A binder for this site on a bacterial (S)-ureidoglycine aminohydrolase cupin domain-containing protein faces two kinds of chemistry at once. The target's strands expose valine, isoleucine and phenylalanine, while arginines, glutamates and a polar loop lie around them. Covering the greasy part means bringing side chains close to groups that are comfortable in water.

Target sequence: MSAADTVQMLTEDPNRAVTPTLSDYDAHSEGWSETEFQVETGPSTVAGRWVGEPGWVEFDSWPYREFCVIVSGRVAVESSDGTQRFEYGPGDAFTIPQGFSGRWVTLEPTRKVFIGVTE

The starting design is a helical minibinder of 83 residues: SEEEEAERKKRNGKIFKEIVDMMRKTLAANPEVAEGKYEFLREGEEEFKKLNADEQKKLIEEYVLKFAKLLEEVELKLGARAQ

Structure prediction before any mutation:
């Protein structure tokens, strides 16, 4: 494969865009909009880019430990027990533990990069 | 037990190799951000071999965060060019 194919894997490549299935969330805001651009997928790891519009989703038992860096925009992560809420903006790095249950809130149009690791 | 430690190290090794391989592919595709980073990866591979399983897990987390930061750097440079 050419170097040009490798470069496209690190950008927004429409042929690698994935829209997660809404029924996999416990709940979501009306018109929830997100797109993943997976750069690499391995047996234990996934790396990619994510683009979302304002809104929220609720989920139970997140499937892998996810490392996130916000490139632009702003998000919040809220625990389902109501005891924790964190906001993240450009340049912030954070993790979502495997098995986490809560709400992801996209506060502004947001771009992030992520790496998921399943143990 | 030594058997449990050996199994954990085996799993850690698979994950670390996946992360480092992905980072190398990213650097090869983005030479403008690659300075010094190949050496960093090589040093990490040598250090990993010397670590116990708990230390290996911490090194994996460090390298995953560095990979996320590398992807951010690439995104910002590509976004600045593409309009």
């Amino acid at each position: 494969m050419s170097a040009a194919d490798t470069v496209q894997m690190l950008t927004e490549d429409p042929n690698r865009a994935v829209t997660p299935t809404l029924s996999d969330y416990d709940a979501h805001s009306e018109g929830w909009s997100e797109t993943e651009f997976q750069v690499e997928t391995g047996p234990s790891t996934v790396a990619g880019r994510w683009v979302g519009e304002p809104g929220w989703v609720e989920f139970d038992s997140w499937p892998y430990r996810e490392f996130c860096v916000i490139v632009s925009g702003r998000v919040a992560v809220e625990s389902s027990d109501g005891t924790q809420r964190f906001e993240y903006g450009p340049g912030d790095a954070f993790t979502i533990p495997q098995g986490f249950s809560g709400r992801w809130v996209t506060l502004e149009p947001t771009r992030k990069v992520f790496i998921g690791v399943t143990e | 037990s030594e058997e449990e430690e050996a199994e954990r190290k085996k799993r850690n090794g698979k994950i670390f190799k996946e992360i480092v391989d992905m980072m190398r592919k990213t650097l090869a595709a983005n030479p403008e951000v690659a300075e010094g980073k190949y050496e960093f990866l090589r040093e990490g591979e040598e250090e990993f071999k010397k670590l116990n399983a708990d230390e290996q897990k911490k090194l994996i987390e460090e390298y995953v965060l560095k990979f996320a930061k590398l992807l951010e750097e690439v995104e910002l440079k590509l976004g600045a060019r593409a309009q």

Its first and third helices face the target. All structures and binding outcomes here are computed, and none is measured. Each candidate is made from, and compared with, the best design so far, called the reference.

## Candidate 1: E75K

E75K scores far below the starting design. Binder E75, on helix 3, forms a salt bridge with target R49 and rests against V71, though it also lies near the target's negative E12. Lysine would suit E12 but repel R49, and the latter may matter more. The candidate has no reliable modelled placement to confirm this.

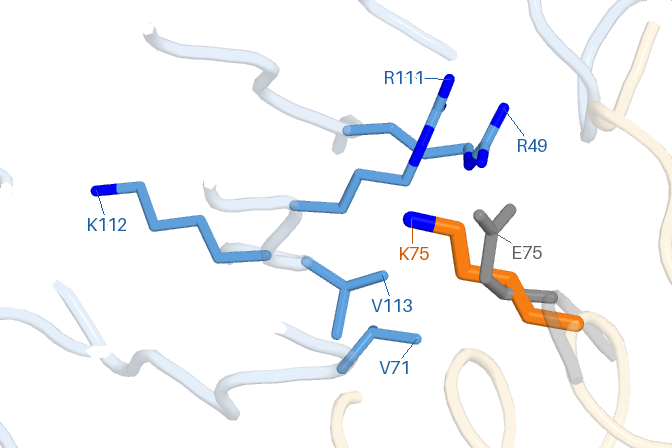
E75K overlaid on the reference pose near target R49, V71 and R111, with the old side chain gray, the new one orange and target residues blue. These views use one predicted model apiece and draw its polar contacts as dashes; the text counts only contacts that most of the models share.

## Candidate 2: K57Q

K57Q is expected to hurt. Binder K57, also on helix 3, pairs with target E119. Glutamine is polar but uncharged, so losing that salt bridge is a plausible cause, although the new complex is uncertain.

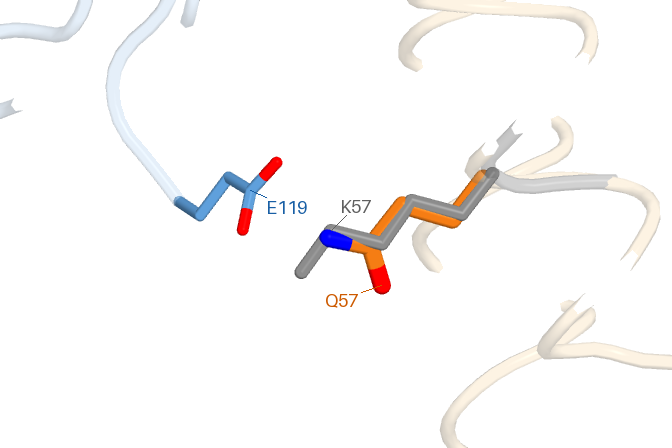
K57Q overlaid on the reference pose beside target E119.

## Candidate 3: E18I

E18I brings a large predicted loss. From helix 1, binder E18 nestles against target G42 through T45, hydrogen bonding to the backbone of S44 and T45 and to the T45 side chain. Isoleucine's side chain can accept no hydrogen bonds, which may be why no convincing bound arrangement emerges.

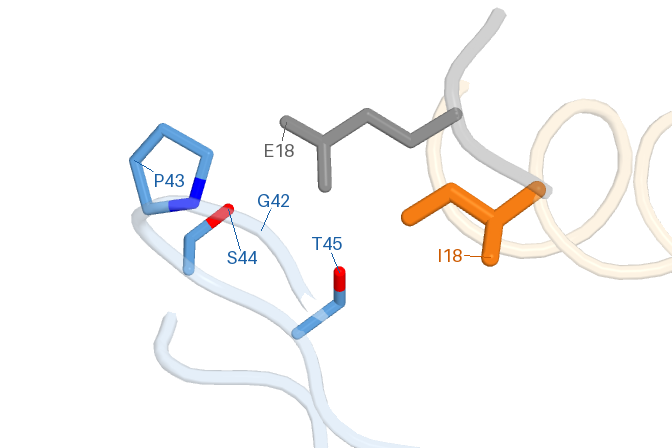
E18I with target G42, P43, S44 and T45.

## Candidate 4: K57M+E75L

With K57M+E75L, the modelled interface deteriorates sharply. Nonpolar side chains replace the binder's salt-bridge partners for target E119 and R49. The added greasy surface apparently cannot compensate, but the pose is unresolved and the cost cannot be divided between the substitutions.

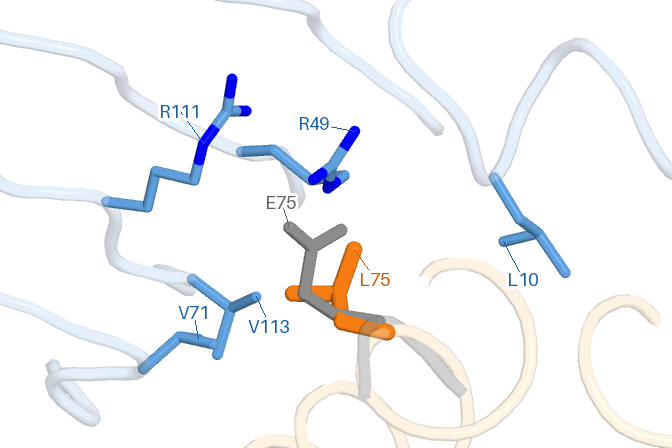
E75L overlaid on the reference pose near target R49, V71 and R111.

## Candidate 5: A68S+L71V

A68S+L71V is predicted to be very damaging. On helix 3, binder A68 grazes target V69, V113 and I115, while binder L71 lies against the latter two. Serine brings a hydroxyl into nonpolar surroundings, and valine has less reach and favors helices less than leucine. Either could explain why the binder has no well-defined position.

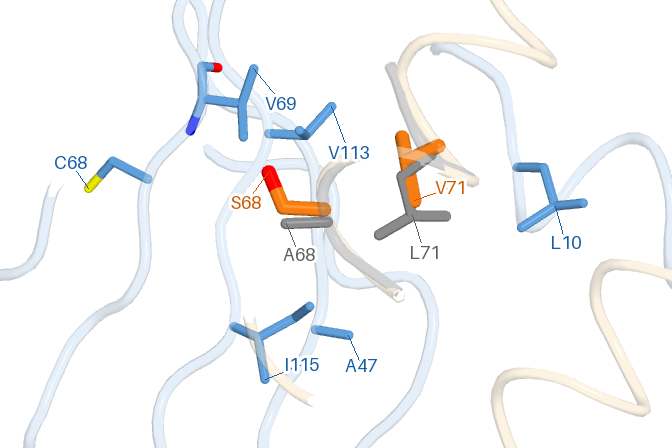
A68S+L71V overlaid on the reference pose near target V69, V113 and I115.

## Candidate 6: L71E

L71E scores below the reference. It puts a carboxylate where the binder's leucine meets target V113 and I115. Removing a charge from water without giving it a partner is costly, a likely explanation even though the new geometry is unreliable.

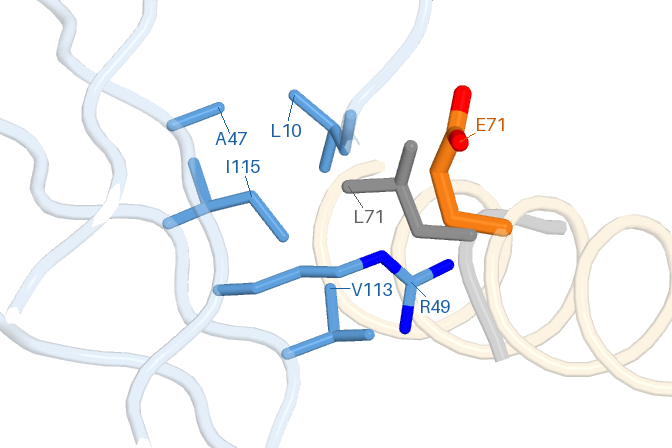
L71E with target R49, V113 and I115.

## Candidate 7: E18F+F67K

For E18F+F67K, the predicted loss is large. The binder gives up the glutamate that hydrogen bonds to target S44 and T45, along with the helix 3 ring that covers target A47 and I115. Each site seems to receive the chemistry that suits the other, and no dependable complex results.

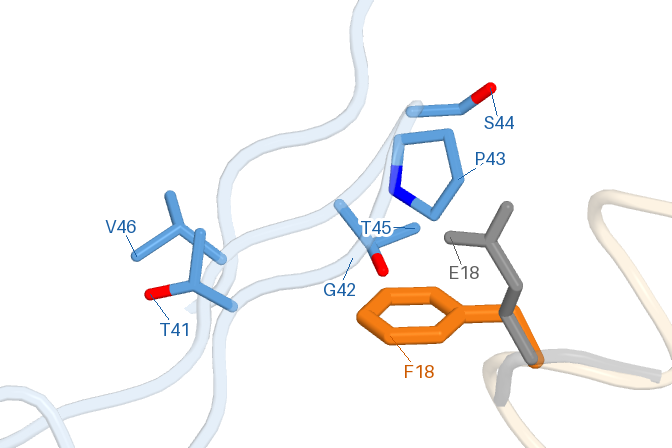
E18F overlaid on the reference pose along target G42 through T45.

## Candidate 8: L71M

L71M is predicted to be advantageous and becomes the reference. Binder M71 keeps the contacts with target V113 and I115, and its backbone gains a hydrogen bond to target R49. Long, unbranched and nonpolar, methionine may settle onto the strand more easily than leucine, without valine's short reach or glutamate's charge.

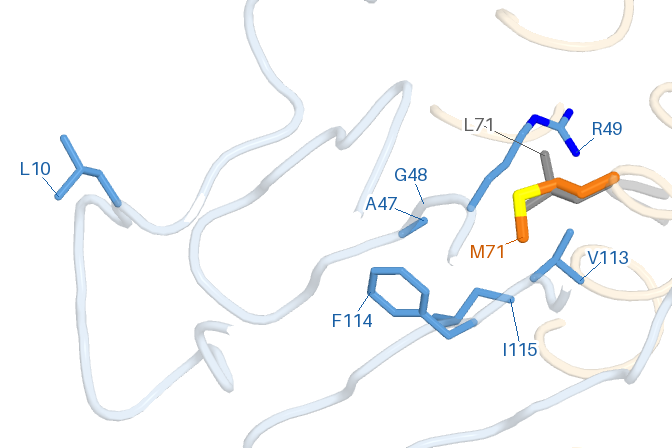
L71M with target A47, R49, V113 and I115.

## Candidate 9: E18V+E72F

E18V+E72F scores far below the new reference. Valine cannot reproduce binder E18's hydrogen bonds to the target loop, and phenylalanine may crowd the spot where binder E72, on helix 3, meets target V69 and V71. The pose is uncertain, but E18I suggests that losing E18 could be enough.

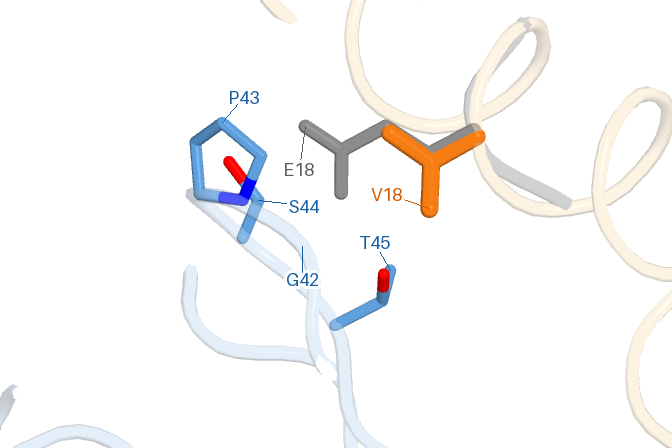
E18V overlaid on the reference pose along target G42 through T45.

## Candidate 10: E61D

With E61D, the modelled interface improves, and the substitution is kept. On helix 3, aspartate preserves the salt bridge to target R65 and the contact with target F67. It no longer packs against R65, and binder A68 loses contact with target V69. A shorter acid may hold the charge pair with less flexibility to give up, but the contacts alone do not explain the gain.

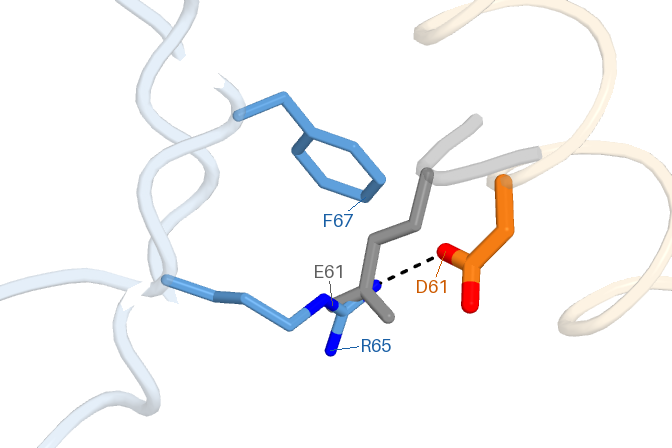
E61D with target R65 and F67.

## Candidate 11: K57G+E75Y

K57G+E75Y is expected to hurt badly. Glycine abandons the salt bridge to target E119 and may loosen the helix. Tyrosine hydrogen bonds to target E12 and R111, but forfeits the salt bridges that binder E75 now makes with target R49 and R111. Binder M71 also loses its backbone hydrogen bond. The new contacts apparently cannot cover these combined losses.

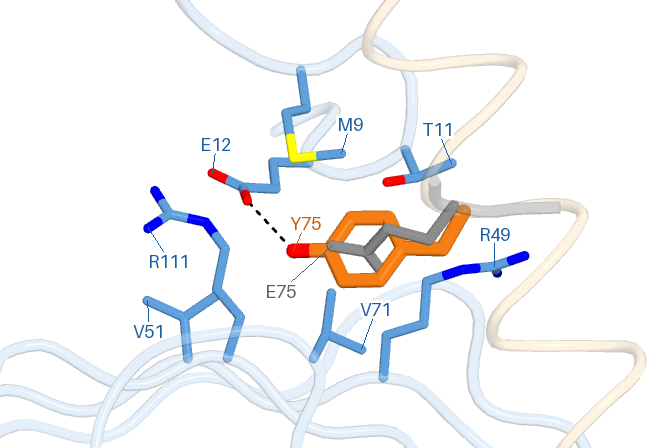
E75Y with target E12, R49, V71 and R111.

## Candidate 12: K57Q+L78E

K57Q+L78E gives a predicted loss. Late in helix 3, binder position 78 trades a nonpolar contact with target L10 for a salt bridge to target R49, while binder M71 loses its bond to that arginine. Binder Q57 drops the pairing with target E119 and only brushes R65. Since K57Q is unfavorable alone, it is the likelier cause.

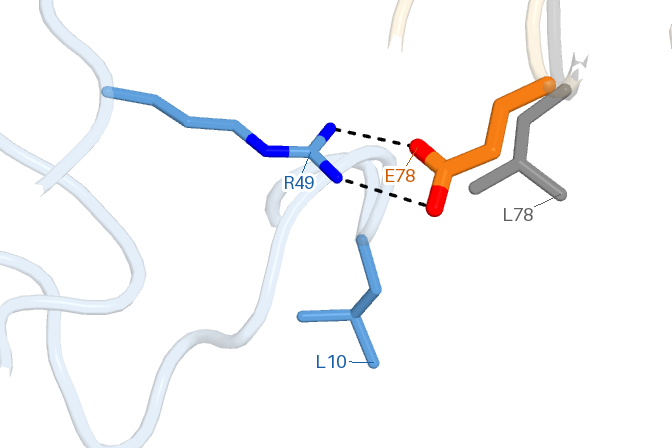
L78E with target L10 and R49.

## Candidate 13: M22Q+L76V

The modelled interface deteriorates greatly with M22Q+L76V. On helix 1, binder Q22 still meets target E40 but loses methionine's contacts with target T41 and T45. On helix 3, the shorter V76 scarcely reaches target V71, and binder M71's hydrogen bond disappears. Thinner packing on either helix could be responsible.

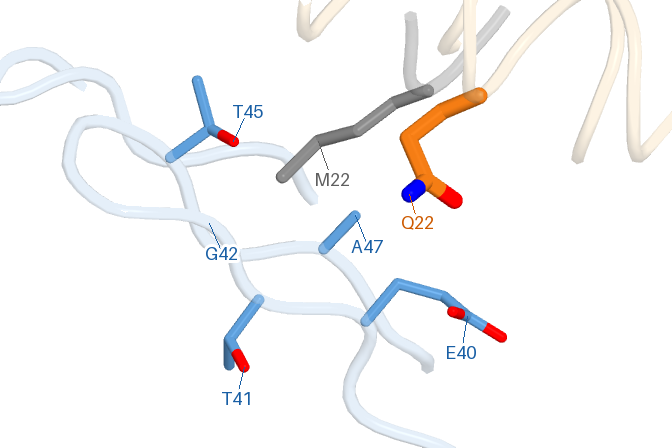
M22Q with target E40, T41 and T45.

## Candidate 14: F67D

F67D is predicted to be severely damaging. The binder's ring spans target A47 and I115, whereas aspartate touches only I115. Elsewhere, binder M22 loses target T41, binder K25 stops packing against target E40, and binder M71 loses its hydrogen bond. A small charged group on this nonpolar patch seems to unsettle both helices.

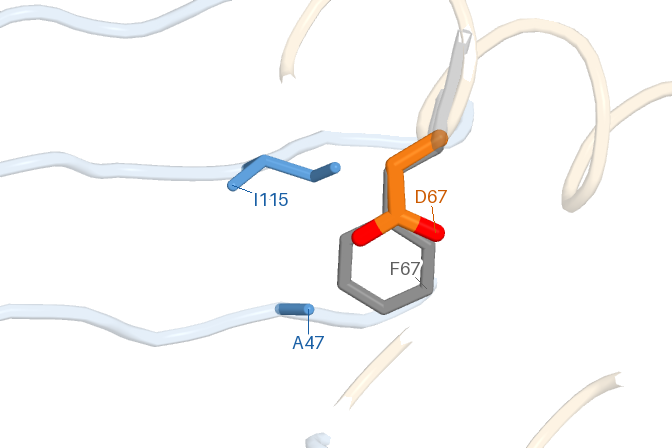
Binder F67D with target A47 and I115.

## Candidate 15: L65M+L78E

L65M+L78E scores above the reference, and both substitutions are carried forward. Binder L65 only skims target A93, but methionine lies against both A93 and target F67. Binder E78 takes over the salt bridge to target R49 from binder E75. Binder M71 gains contact with target A47 and loses its hydrogen bond, which therefore looks dispensable. The benefit could come from fuller packing, the new charge pair or both.

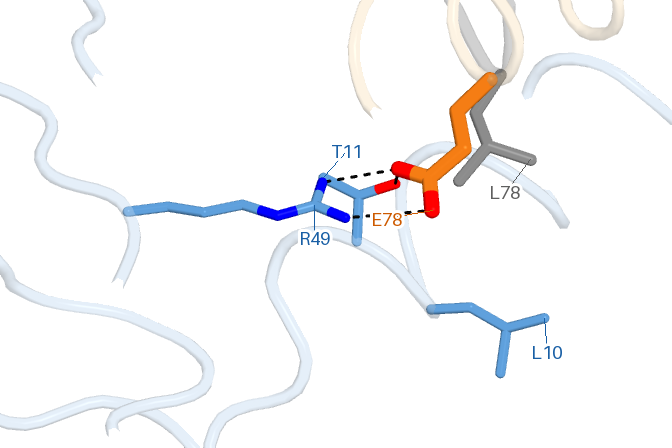
L78E with target L10, T11 and R49.

## Candidate 16: E18L+A82L

E18L+A82L produces a steep predicted loss. Binder A82, at the end of helix 3, has no lasting contact with the target, so suspicion falls on removing E18's hydrogen bonds to target S44 and T45. That fits the other nonpolar replacements of E18, which likewise leave the binder's placement in doubt.

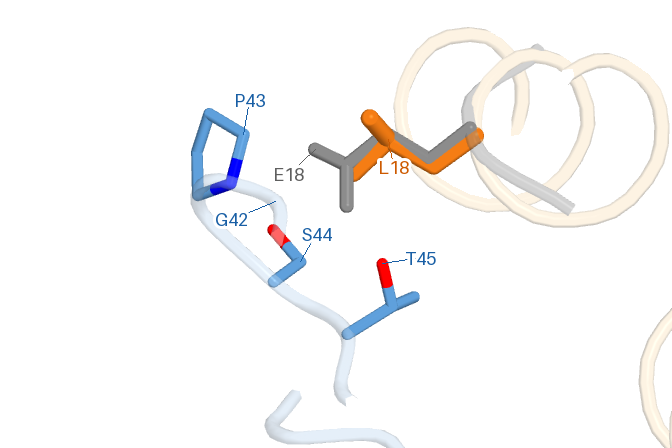
E18L overlaid on the reference pose along target G42 through T45.

## Candidate 17: I15E+A68S

I15E+A68S scores far below the reference. Binder I15, on helix 1, rests on target V117, where glutamate would put a charge against hydrocarbon. Serine again adds polarity near target V69, V113 and I115. No trustworthy pose emerges, and neither substitution is tested alone.

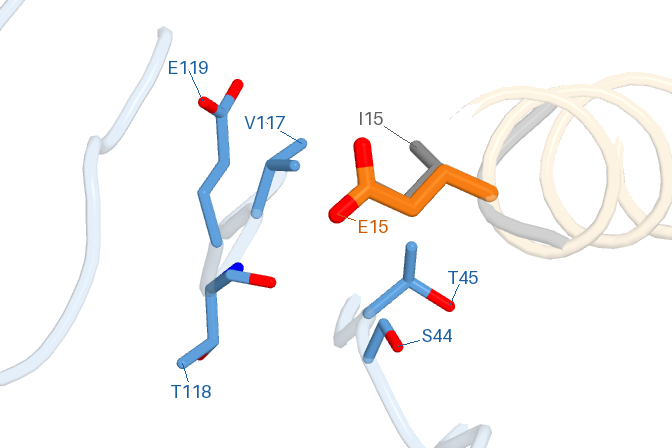
I15E overlaid on the reference pose near target V117 and E119.

## Candidate 18: K57N

K57N is expected to hurt greatly. Binder K57 pairs with target E119 despite lying near the target's positive R65, while asparagine makes no stable contact. Together with K57Q, this suggests that lysine's reach and charge are worth the nearby repulsion.

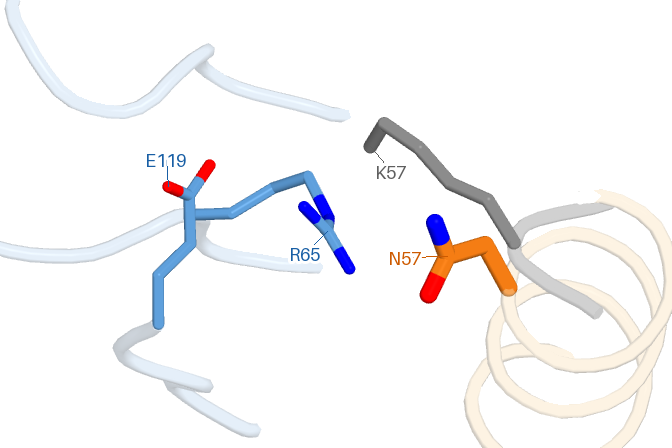
K57N with target R65 and E119.

## Candidate 19: V64A+E72A

V64A+E72A yields a predicted gain, and both are kept. On helix 3, binder A64 still touches target F67 but releases I115, and binder A72 retains target V69. Binder M65 now reaches target F94 and binder M71 reaches target F114, although binder I19 and M22 lose some packing. Small, helix-favoring alanines may let helix 3 sit closer, though their separate effects are unknown.

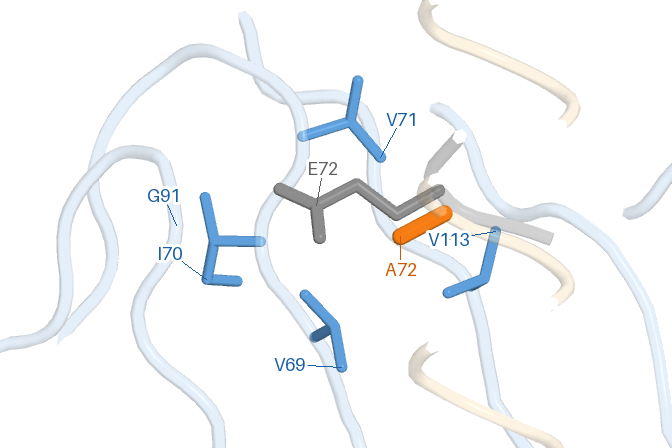
E72A with target V69, V71 and V113.

## What this target wants

The best design combines E61D+V64A+L65M+L71M+E72A+L78E. It scores far above the start, and its interface is predicted with confidence.

Final sequence: SEEEEAERKKRNGKIFKEIVDMMRKTLAANPEVAEGKYEFLREGEEEFKKLNADEQKKLIDEYAMKFAKLMAEVELKEGARAQ

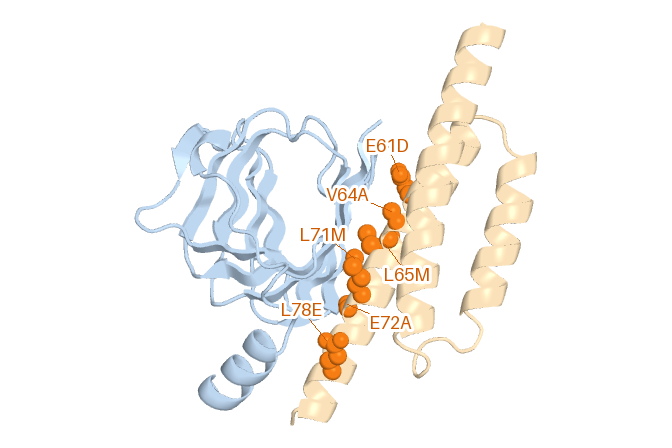
The final complex, with the target pale blue, the binder pale orange and side chains that differ from the start as orange spheres.

The predictions favor a nonpolar face on binder helix 3. Methionines at 65 and 71 reach onto the target's strands, phenylalanine at 67 covers target I115, and leucine at 76 meets target V71. Alanines at 64 and 72 are favored as a pair. On helix 1, I15 and M22 extend the packing to target V117 and T45, though they, like L76, are only tested alongside other changes.

Around that face, the predictions favor specific polar partners: binder E18 for the target's S44 and T45, K57 near target E119, aspartate at 61 for target R65, and glutamates at 75 and 78 for the target's R49 and R111 region. They argue against nonpolar residues at binder position 18, neutral amides at 57, a positive charge at 75, and acids at 67 or 71.